Redesigning a nanobody against bacterial glutaredoxin

The starting design is a nanobody modelled against a bacterial glutaredoxin, a small redox protein. All structures and binding effects here are computed, not measured. Residues are numbered sequentially along each chain, not by an antibody scheme.

Target: MAKVRMYCTRFCPYCIMAIRLLTKKGQEIEKIFVDDDPSLRDHMIEESQGRTTVPQIFIDEAHIGGYTDMVQLDHNDALDSLLTAEAAI

Starting design: EVQLVESGGGVVQPGGSLRLSCAASGSTFKILFMAWYRQAPGKQRELVALILKNGSTISADSVKGRFTISRVNAKDTVYLQMNSLRPEDTALYYCYMLVERGGRPVRYWGQGTLVTVSS

The two are predicted to dock like this:
Amino acid sequence: MAKVRMYCTRFCPYCIMAIRLLTKKGQEIEKIFVDDDPSLRDHMIEESQGRTTVPQIFIDEAHIGGYTDMVQLDHNDALDSLLTAEAAI
Amino acid sequence: EVQLVESGGGVVQPGGSLRLSCAASGSTFKILFMAWYRQAPGKQRELVALILKNGSTISADSVKGRFTISRVNAKDTVYLQMNSLRPEDTALYYCYMLVERGGRPVRYWGQGTLVTVSS
């Protein structure tokens, strides 16, 4: 399974939906909650190519984007393959 | 073994165009999809565009309308046409291929080709 890291807030609807989608696929998520934390939110923006919204999703240390970007991958049958990919030896 | 070789990077002025290409060798594999990622200095690697085996494509919002991913059927080659280049497009561009081996998806990265957009 890939390593998934997500910047989120606890009550954001897109964050809740993103977590549900990944959890339904059996994916563990490293959640980074930025609620009322300006320093951590600045970290998110820096790592997310300047994007200021939540969620921001990383698969195997690559920035994928937000919820809409991830849903587009899932709709096109790419997300499962990205989550289950093994590194070449 | 699959090996990915990128080419087409270089220095270009803002508003210019470049075409990146990536060839896969090792003809005993099934490619599930192909993609381009990029990494600017001090930044995280990000997905730029991907193309599925059925020809469907996805692009990052920051490059939509400017970058086009394509592939040639019957070849294990993927292209990234980059138009209207901006200084913020400066990055090391990586070819990515997801390959089916033994019924499992396996990811391969290229070594990267540098794109510099500078006046």

The nanobody's CDR3 runs along the target's tail, Ala85 to Ala88, while CDR1 and CDR2 rest against the helical residues between Gln72 and Leu82. Its framework forms backbone hydrogen bonds with the target's strand at His63. Each variant is made from, and compared with, the best so far: the working design. Mutations are always in the nanobody.

1. Problem: Estimate whether Leu98Glu improves, impairs or maintains binding. Solution: It likely impairs it. Leu98, in CDR3, lies against the target's Ser81 and Ala85, and with glutamate the complex cannot be placed reliably. Burying a charge on this largely nonpolar patch is probably costly.

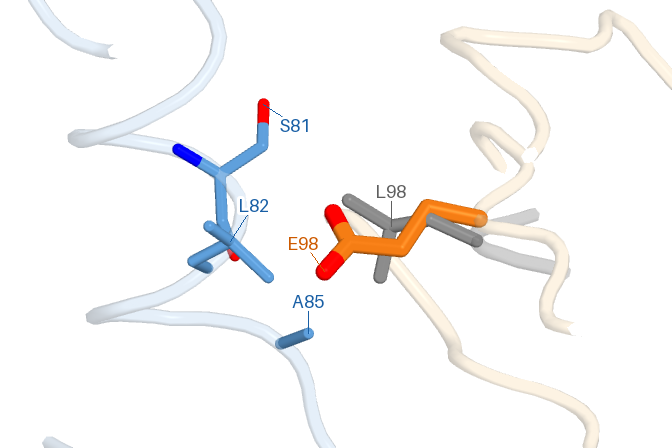
Leu98Glu near the target's Ser81, Leu82 and Ala85, with the old side chain gray, the new one orange and target residues blue. Only one of the repeated predictions is pictured each time, with dashes for its possible hydrogen bonds; some don't hold up in repeat predictions, and the text doesn't count them.

2. Problem: Is Ile58Leu an upgrade? Solution: No, it is a predicted downgrade. Ile58, in CDR2, touches the target's Gln72, Leu73 and Asn76, and the leucine variant has no dependable binding arrangement. The two side chains are equal in size, so branching may matter.

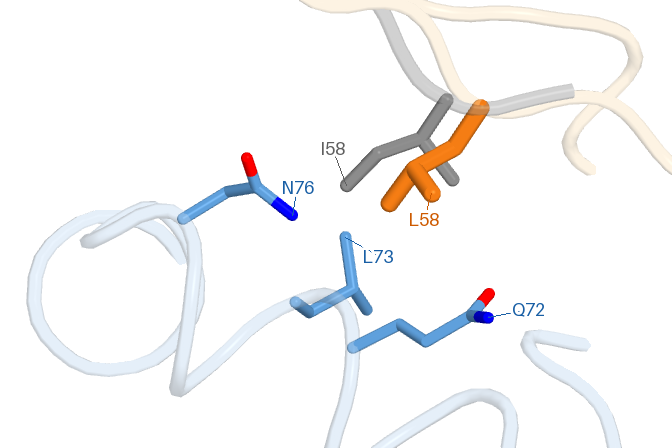
Ile58Leu with the target's Gln72, Leu73 and Asn76.

3. Problem: What is the expected effect of Thr57Ile/Leu98Ile? Solution: It should enhance binding, and both mutations are kept. Ile98 retains the target's Ser81 and Ala85 and adds Leu82, while position 57 makes no lasting contact before or after. Fuller hydrophobic packing is a plausible cause, but neither mutation is tested alone.

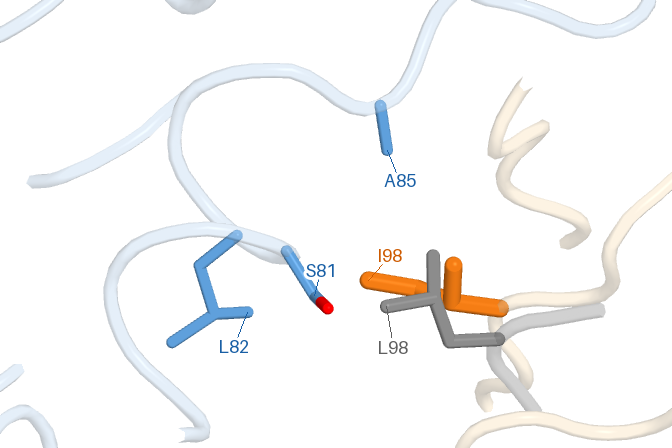
Leu98Ile with the target's Ser81, Leu82 and Ala85.

4. Problem: Does Pro105Phe improve, impair or maintain binding? Solution: It likely impairs it. Pro105, in CDR3, touches the target's Ala85 and pairs backbone to backbone with Glu86. Phenylalanine leaves the docking uncertain, perhaps because proline's ring holds the loop in shape.

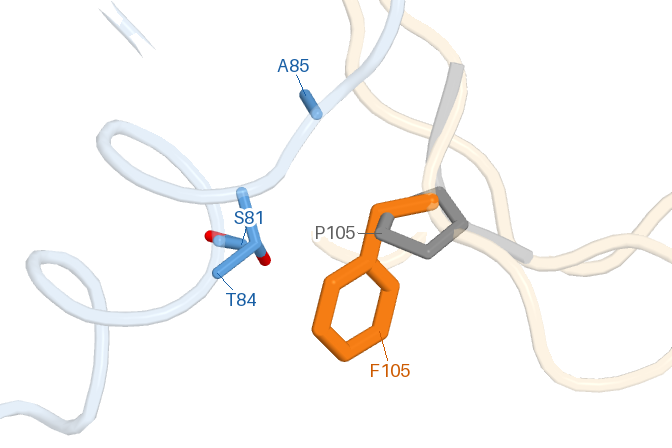
Pro105Phe with the target's Ser81, Thr84 and Ala85.

5. Problem: Is Ile58Leu/Arg107Ser an upgrade? Solution: No, a downgrade is predicted. Arg107, in CDR3, forms a salt bridge with the target's Asp60 and grips Ala85 to Ala87, which a short, neutral serine could hardly match. No reliable complex emerges, but Ile58Leu alone has already had that effect, so serine's share is unknown.

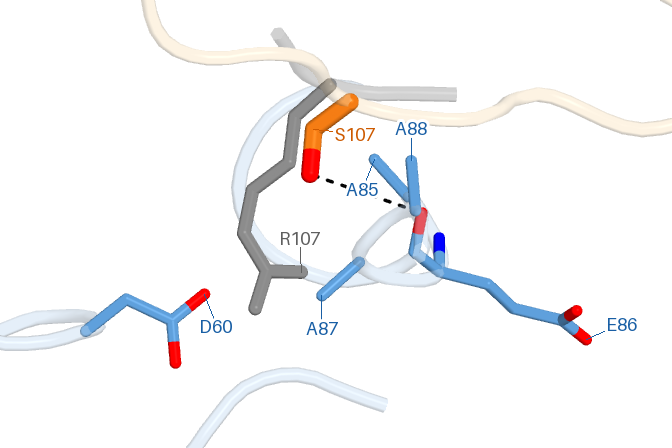
Arg107Ser with the target's Asp60 and Ala85 to Ala88.

6. Problem: What should Leu52Thr/Ser56Gly do to binding? Solution: It is expected to enhance it, and both CDR2 mutations are kept. Thr52 holds on to the target's Asn76 but gives up Ala78, which the nanobody's Phe33 and Leu50 now reach. Position 56 only grazes Asn76 either way. Smaller residues may let their neighbors settle closer, though the credit cannot be divided.

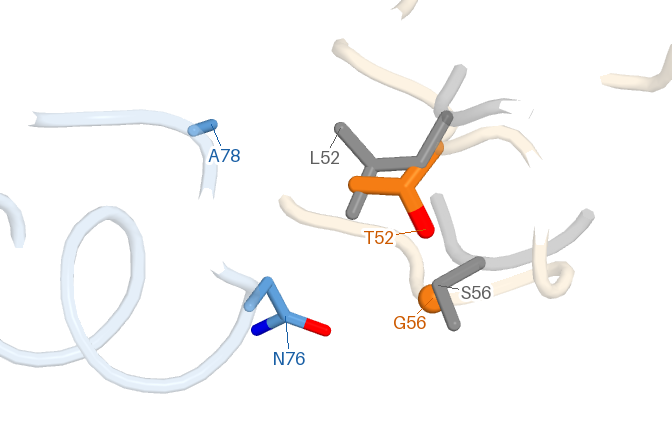
Leu52Thr/Ser56Gly with the target's Asn76 and Ala78.

7. Problem: On this working design, does Ile58Leu improve, impair or maintain binding? Solution: It likely impairs it. Leucine keeps the target's Gln72 and Leu73 but loses Asn76. The nanobody's Phe33 gains Ser81 and its Leu50 gains Leu73, evidently without making up for the swap.

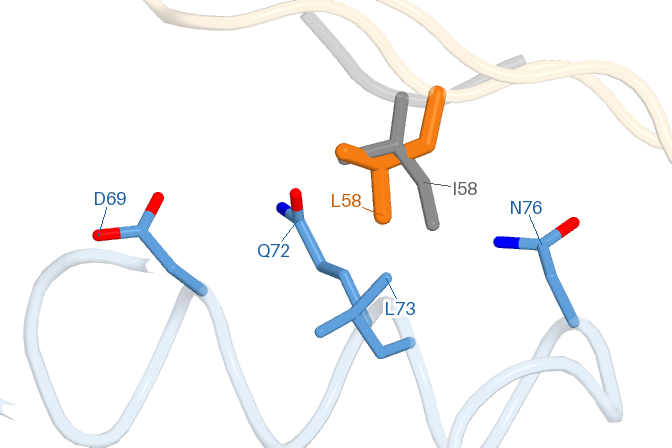
Ile58Leu with the target's Asp69, Gln72, Leu73 and Asn76.

8. Problem: Is Ile58Lys/Val106Ile an upgrade? Solution: No, it is a predicted sideways move and is not kept. Lys58 also loses the target's Asn76, but adds a salt bridge to Asp69, which may compensate. In CDR3, Ile106 touches the target's Ala88 just as valine does.

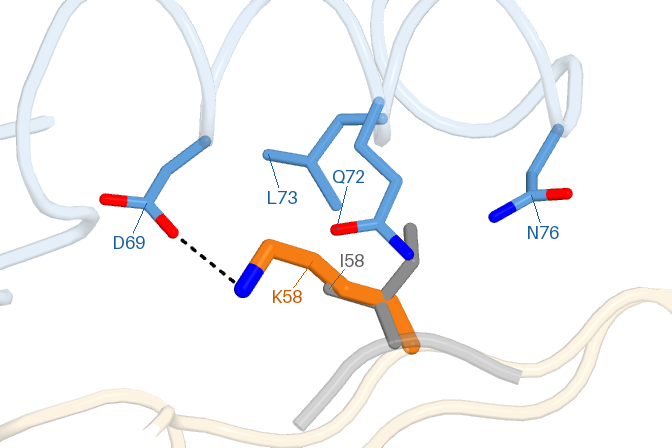
Ile58Lys with the target's Asp69, Gln72, Leu73 and Asn76.

9. Problem: What is the expected effect of Leu50Phe? Solution: It should enhance binding and joins the working design. This CDR2 position trades the target's Ala78 for Leu73 and Asn76, which Ile58 releases. The nanobody's Phe33 and Leu47 also reach Leu73, suggesting that the ring completes a hydrophobic cluster. Its Lys53 gains a hydrogen bond to the target's His75 backbone, and its Asp61 is no longer near the target's like-charged Asp69.

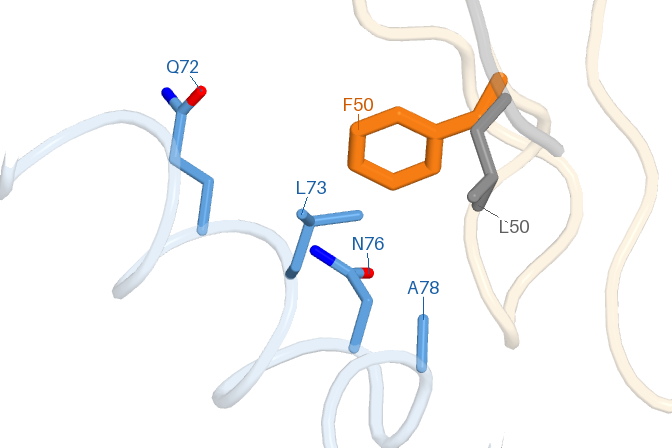
Leu50Phe with the target's Gln72, Leu73, Asn76 and Ala78.

10. Problem: Estimate whether Ile58Phe improves, impairs or maintains binding. Solution: It likely impairs it severely. The ring keeps the target's Gln72 and reaches Asp69, but the nanobody's Asp61 is again near that acid. Lys53 loses its hold on the target's His75, Asn76 and Asp77, so the extra bulk may displace CDR2.

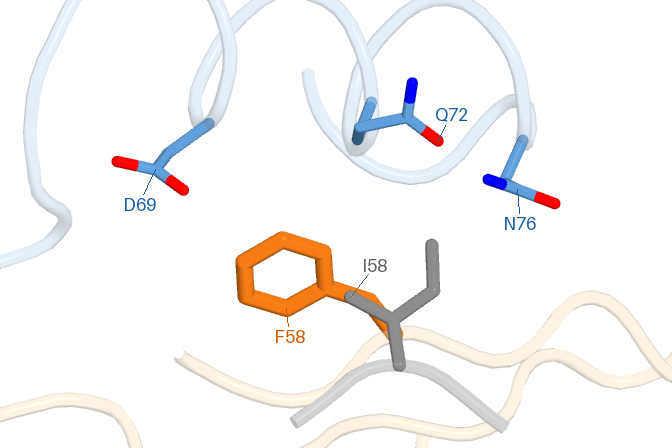
Ile58Phe with the target's Asp69, Gln72 and Asn76.

11. Problem: Is Val106Tyr an upgrade? Solution: No, it is a predicted downgrade. Tyrosine contacts the target's Glu86 instead of Ala88, and neighboring Arg107 stops packing against Ala85. A large ring seems to disturb the fit along the tail.

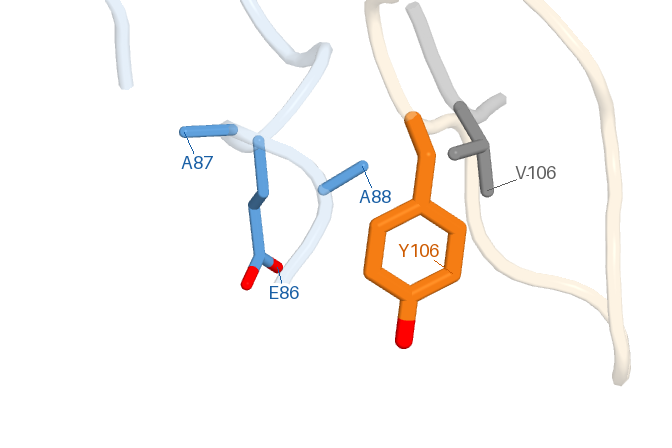
Val106Tyr with the target's Glu86, Ala87 and Ala88.

12. Problem: What should Val106Ile do on its own? Solution: It is expected to have little effect, so valine stays. Both branched, nonpolar side chains touch the target's Ala88, and the added carbon finds no new partner.

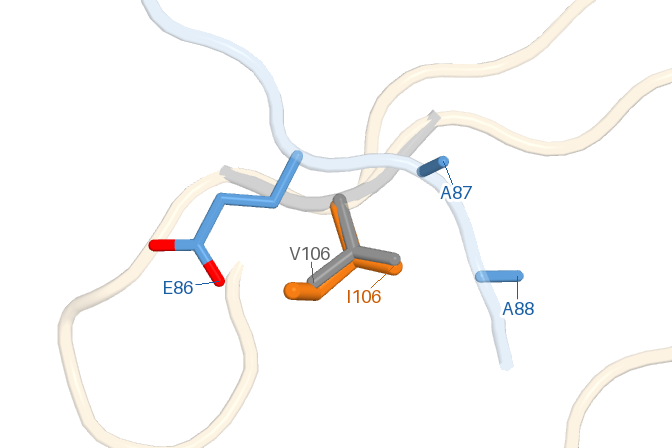
Val106Ile with the target's Glu86, Ala87 and Ala88.

13. Problem: Does Pro105Asn improve, impair or maintain binding? Solution: It likely impairs it. The backbone bond to the target's Glu86 survives, but contact with Thr84 and Ala85 goes, as does Lys53's bond to His75. Asparagine offers neither proline's rigidity nor its nonpolar surface, and either could matter.

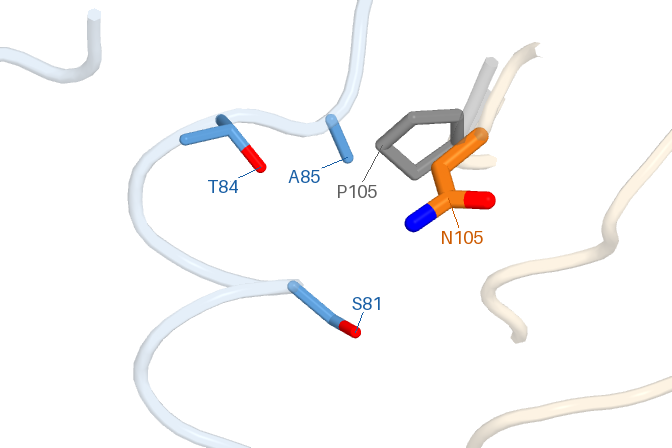
Pro105Asn with the target's Ser81, Thr84 and Ala85.

14. Problem: Is Ile58Phe/Val106Ile an upgrade? Solution: No, a downgrade is predicted. Ile106 keeps the target's Ala88, while Phe58 again reaches Asp69 and Lys53 lets go of His75 to Asp77. The single mutations point to Phe58 as the cause, though the contacts do not clearly explain why the pair suffers less.

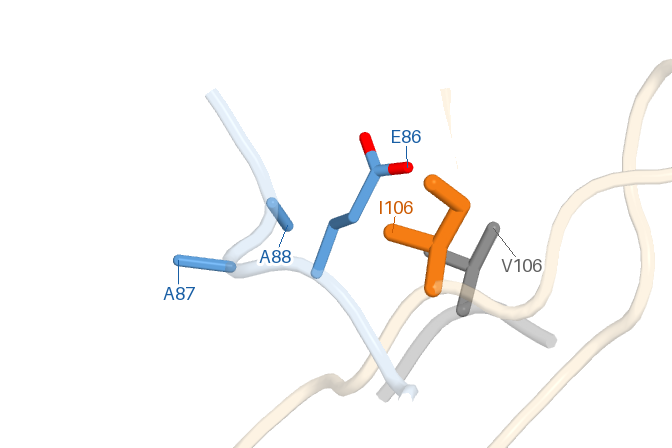
Val106Ile with the target's Glu86, Ala87 and Ala88.

15. Problem: What is the expected effect of Lys30Arg/Leu32Ser? Solution: It should diminish binding sharply. In CDR1, position 30 has no stable target contact either way, and Ser32 loses only leucine's light brush with the target's Ser81. Yet Lys53 detaches from His75 to Asp77, hinting that one or both mutations act through loop shape.

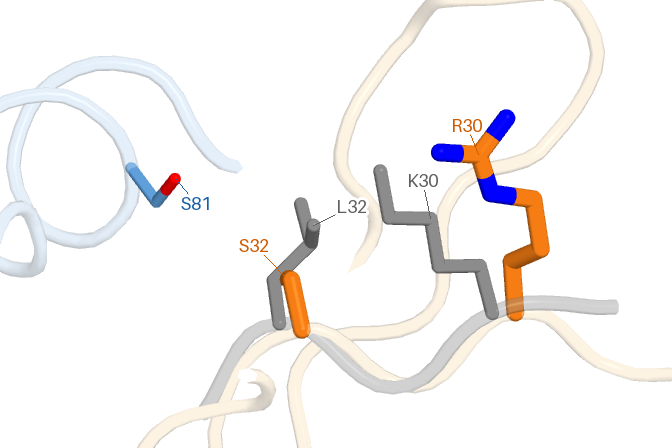
Lys30Arg/Leu32Ser with the target's Ser81.

16. Problem: Does Ile58Phe/Pro105Asn improve, impair or maintain binding? Solution: It likely impairs it greatly. Phe58 reaches the target's Asp69, and Asn105 gives up Thr84 and Ala85. The nanobody's Leu47 also loses Leu73, and its Lys53 loses His75 and Asn76. Each mutation is unfavorable alone, and neither rescues the other.

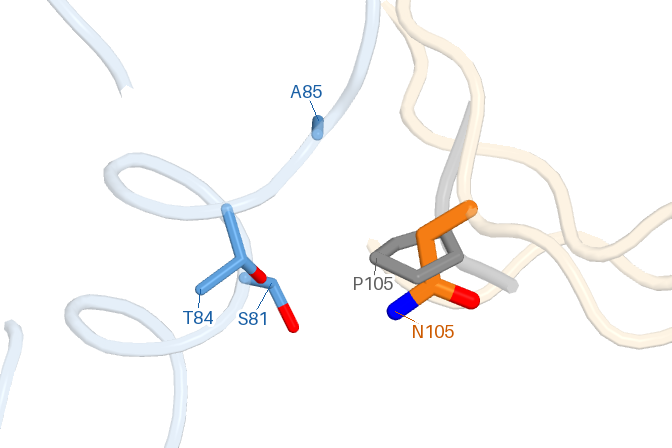
Pro105Asn with the target's Ser81, Thr84 and Ala85.

17. Problem: Is Phe33Ile/Pro105Asn an upgrade? Solution: No, it is a steep predicted downgrade. Phe33, in CDR1, spans the target's Leu73, Ala78 and Leu82, whereas isoleucine reaches only Ala78. Asn105 loses Thr84, and contacts shift elsewhere, with Leu47 leaving Leu73. The drop exceeds that of Pro105Asn alone, suggesting that the aromatic ring matters.

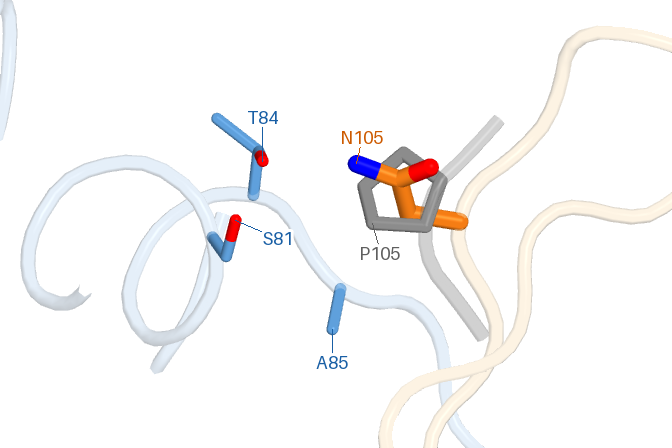
Pro105Asn with the target's Ser81, Thr84 and Ala85.

18. Problem: What should Tyr96Asp do to binding? Solution: It is expected to diminish it greatly. Tyr96, at the base of CDR3, rests against the target's Leu82, while aspartate makes no lasting contact. Phe33 shifts off the target's Leu73 and Leu82, and Leu47 loses Leu73. A short, charged side chain probably undermines the whole hydrophobic cluster.

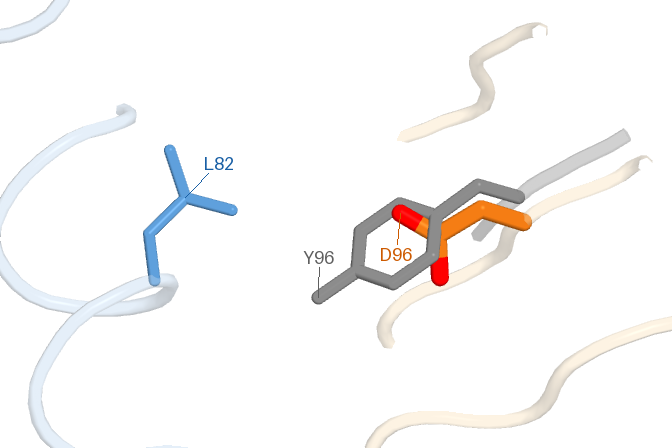
Tyr96Asp with the target's Leu82.

19. Problem: Estimate whether Tyr108Ile improves, impairs or maintains binding. Solution: It likely impairs it severely. Tyr108, in CDR3, lies against the target's Ala88, which isoleucine only skims. The broad ring may cover the tail better, but this small contact change does not fully explain so large a drop.

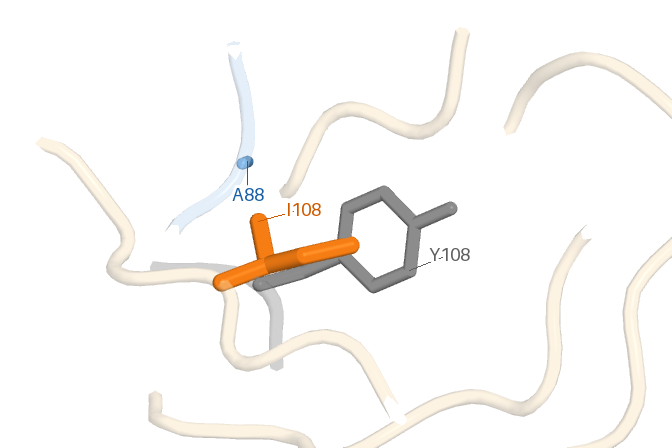
Tyr108Ile with the target's Ala88.

The best design overall is variant 9, carrying Leu50Phe/Leu52Thr/Ser56Gly/Thr57Ile/Leu98Ile. It is predicted to bind far better than the start, and its interface is modelled with confidence.

Final design: EVQLVESGGGVVQPGGSLRLSCAASGSTFKILFMAWYRQAPGKQRELVAFITKNGGIISADSVKGRFTISRVNAKDTVYLQMNSLRPEDTALYYCYMIVERGGRPVRYWGQGTLVTVSS

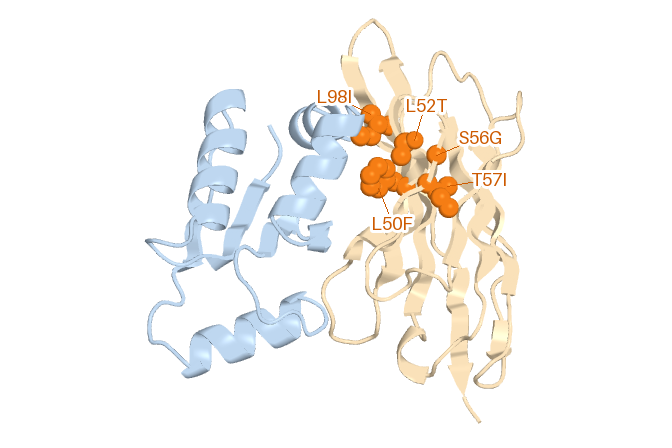
The final complex, with the target pale blue, the nanobody pale orange and side chains that differ from the start as orange spheres.

So what does this target want? The predictions favor hydrophobic cover over its Leu73 and Leu82, with aromatic rings at the nanobody's positions 33, 50 and 96, supported by Leu47 and Ile98. In CDR2, they favor the small Thr52 and Gly56 as a pair, with Lys53 free to reach the target's His75 and Asp77. Isoleucine suits position 58, and lysine may be tolerated there.

Along the target's tail, the predictions favor Pro105, valine or isoleucine at 106, and Tyr108. The best design also retains salt bridges from Arg104 to the target's Glu86 and from Arg107 to Asp60, along with the framework's backbone pairing to His63, though none is tested in isolation. The changes to avoid, by these predictions, are acids at 96 or 98, leucine or phenylalanine at 58, tyrosine at 106, phenylalanine or asparagine at 105, isoleucine at 108, and Lys30Arg/Leu32Ser in CDR1.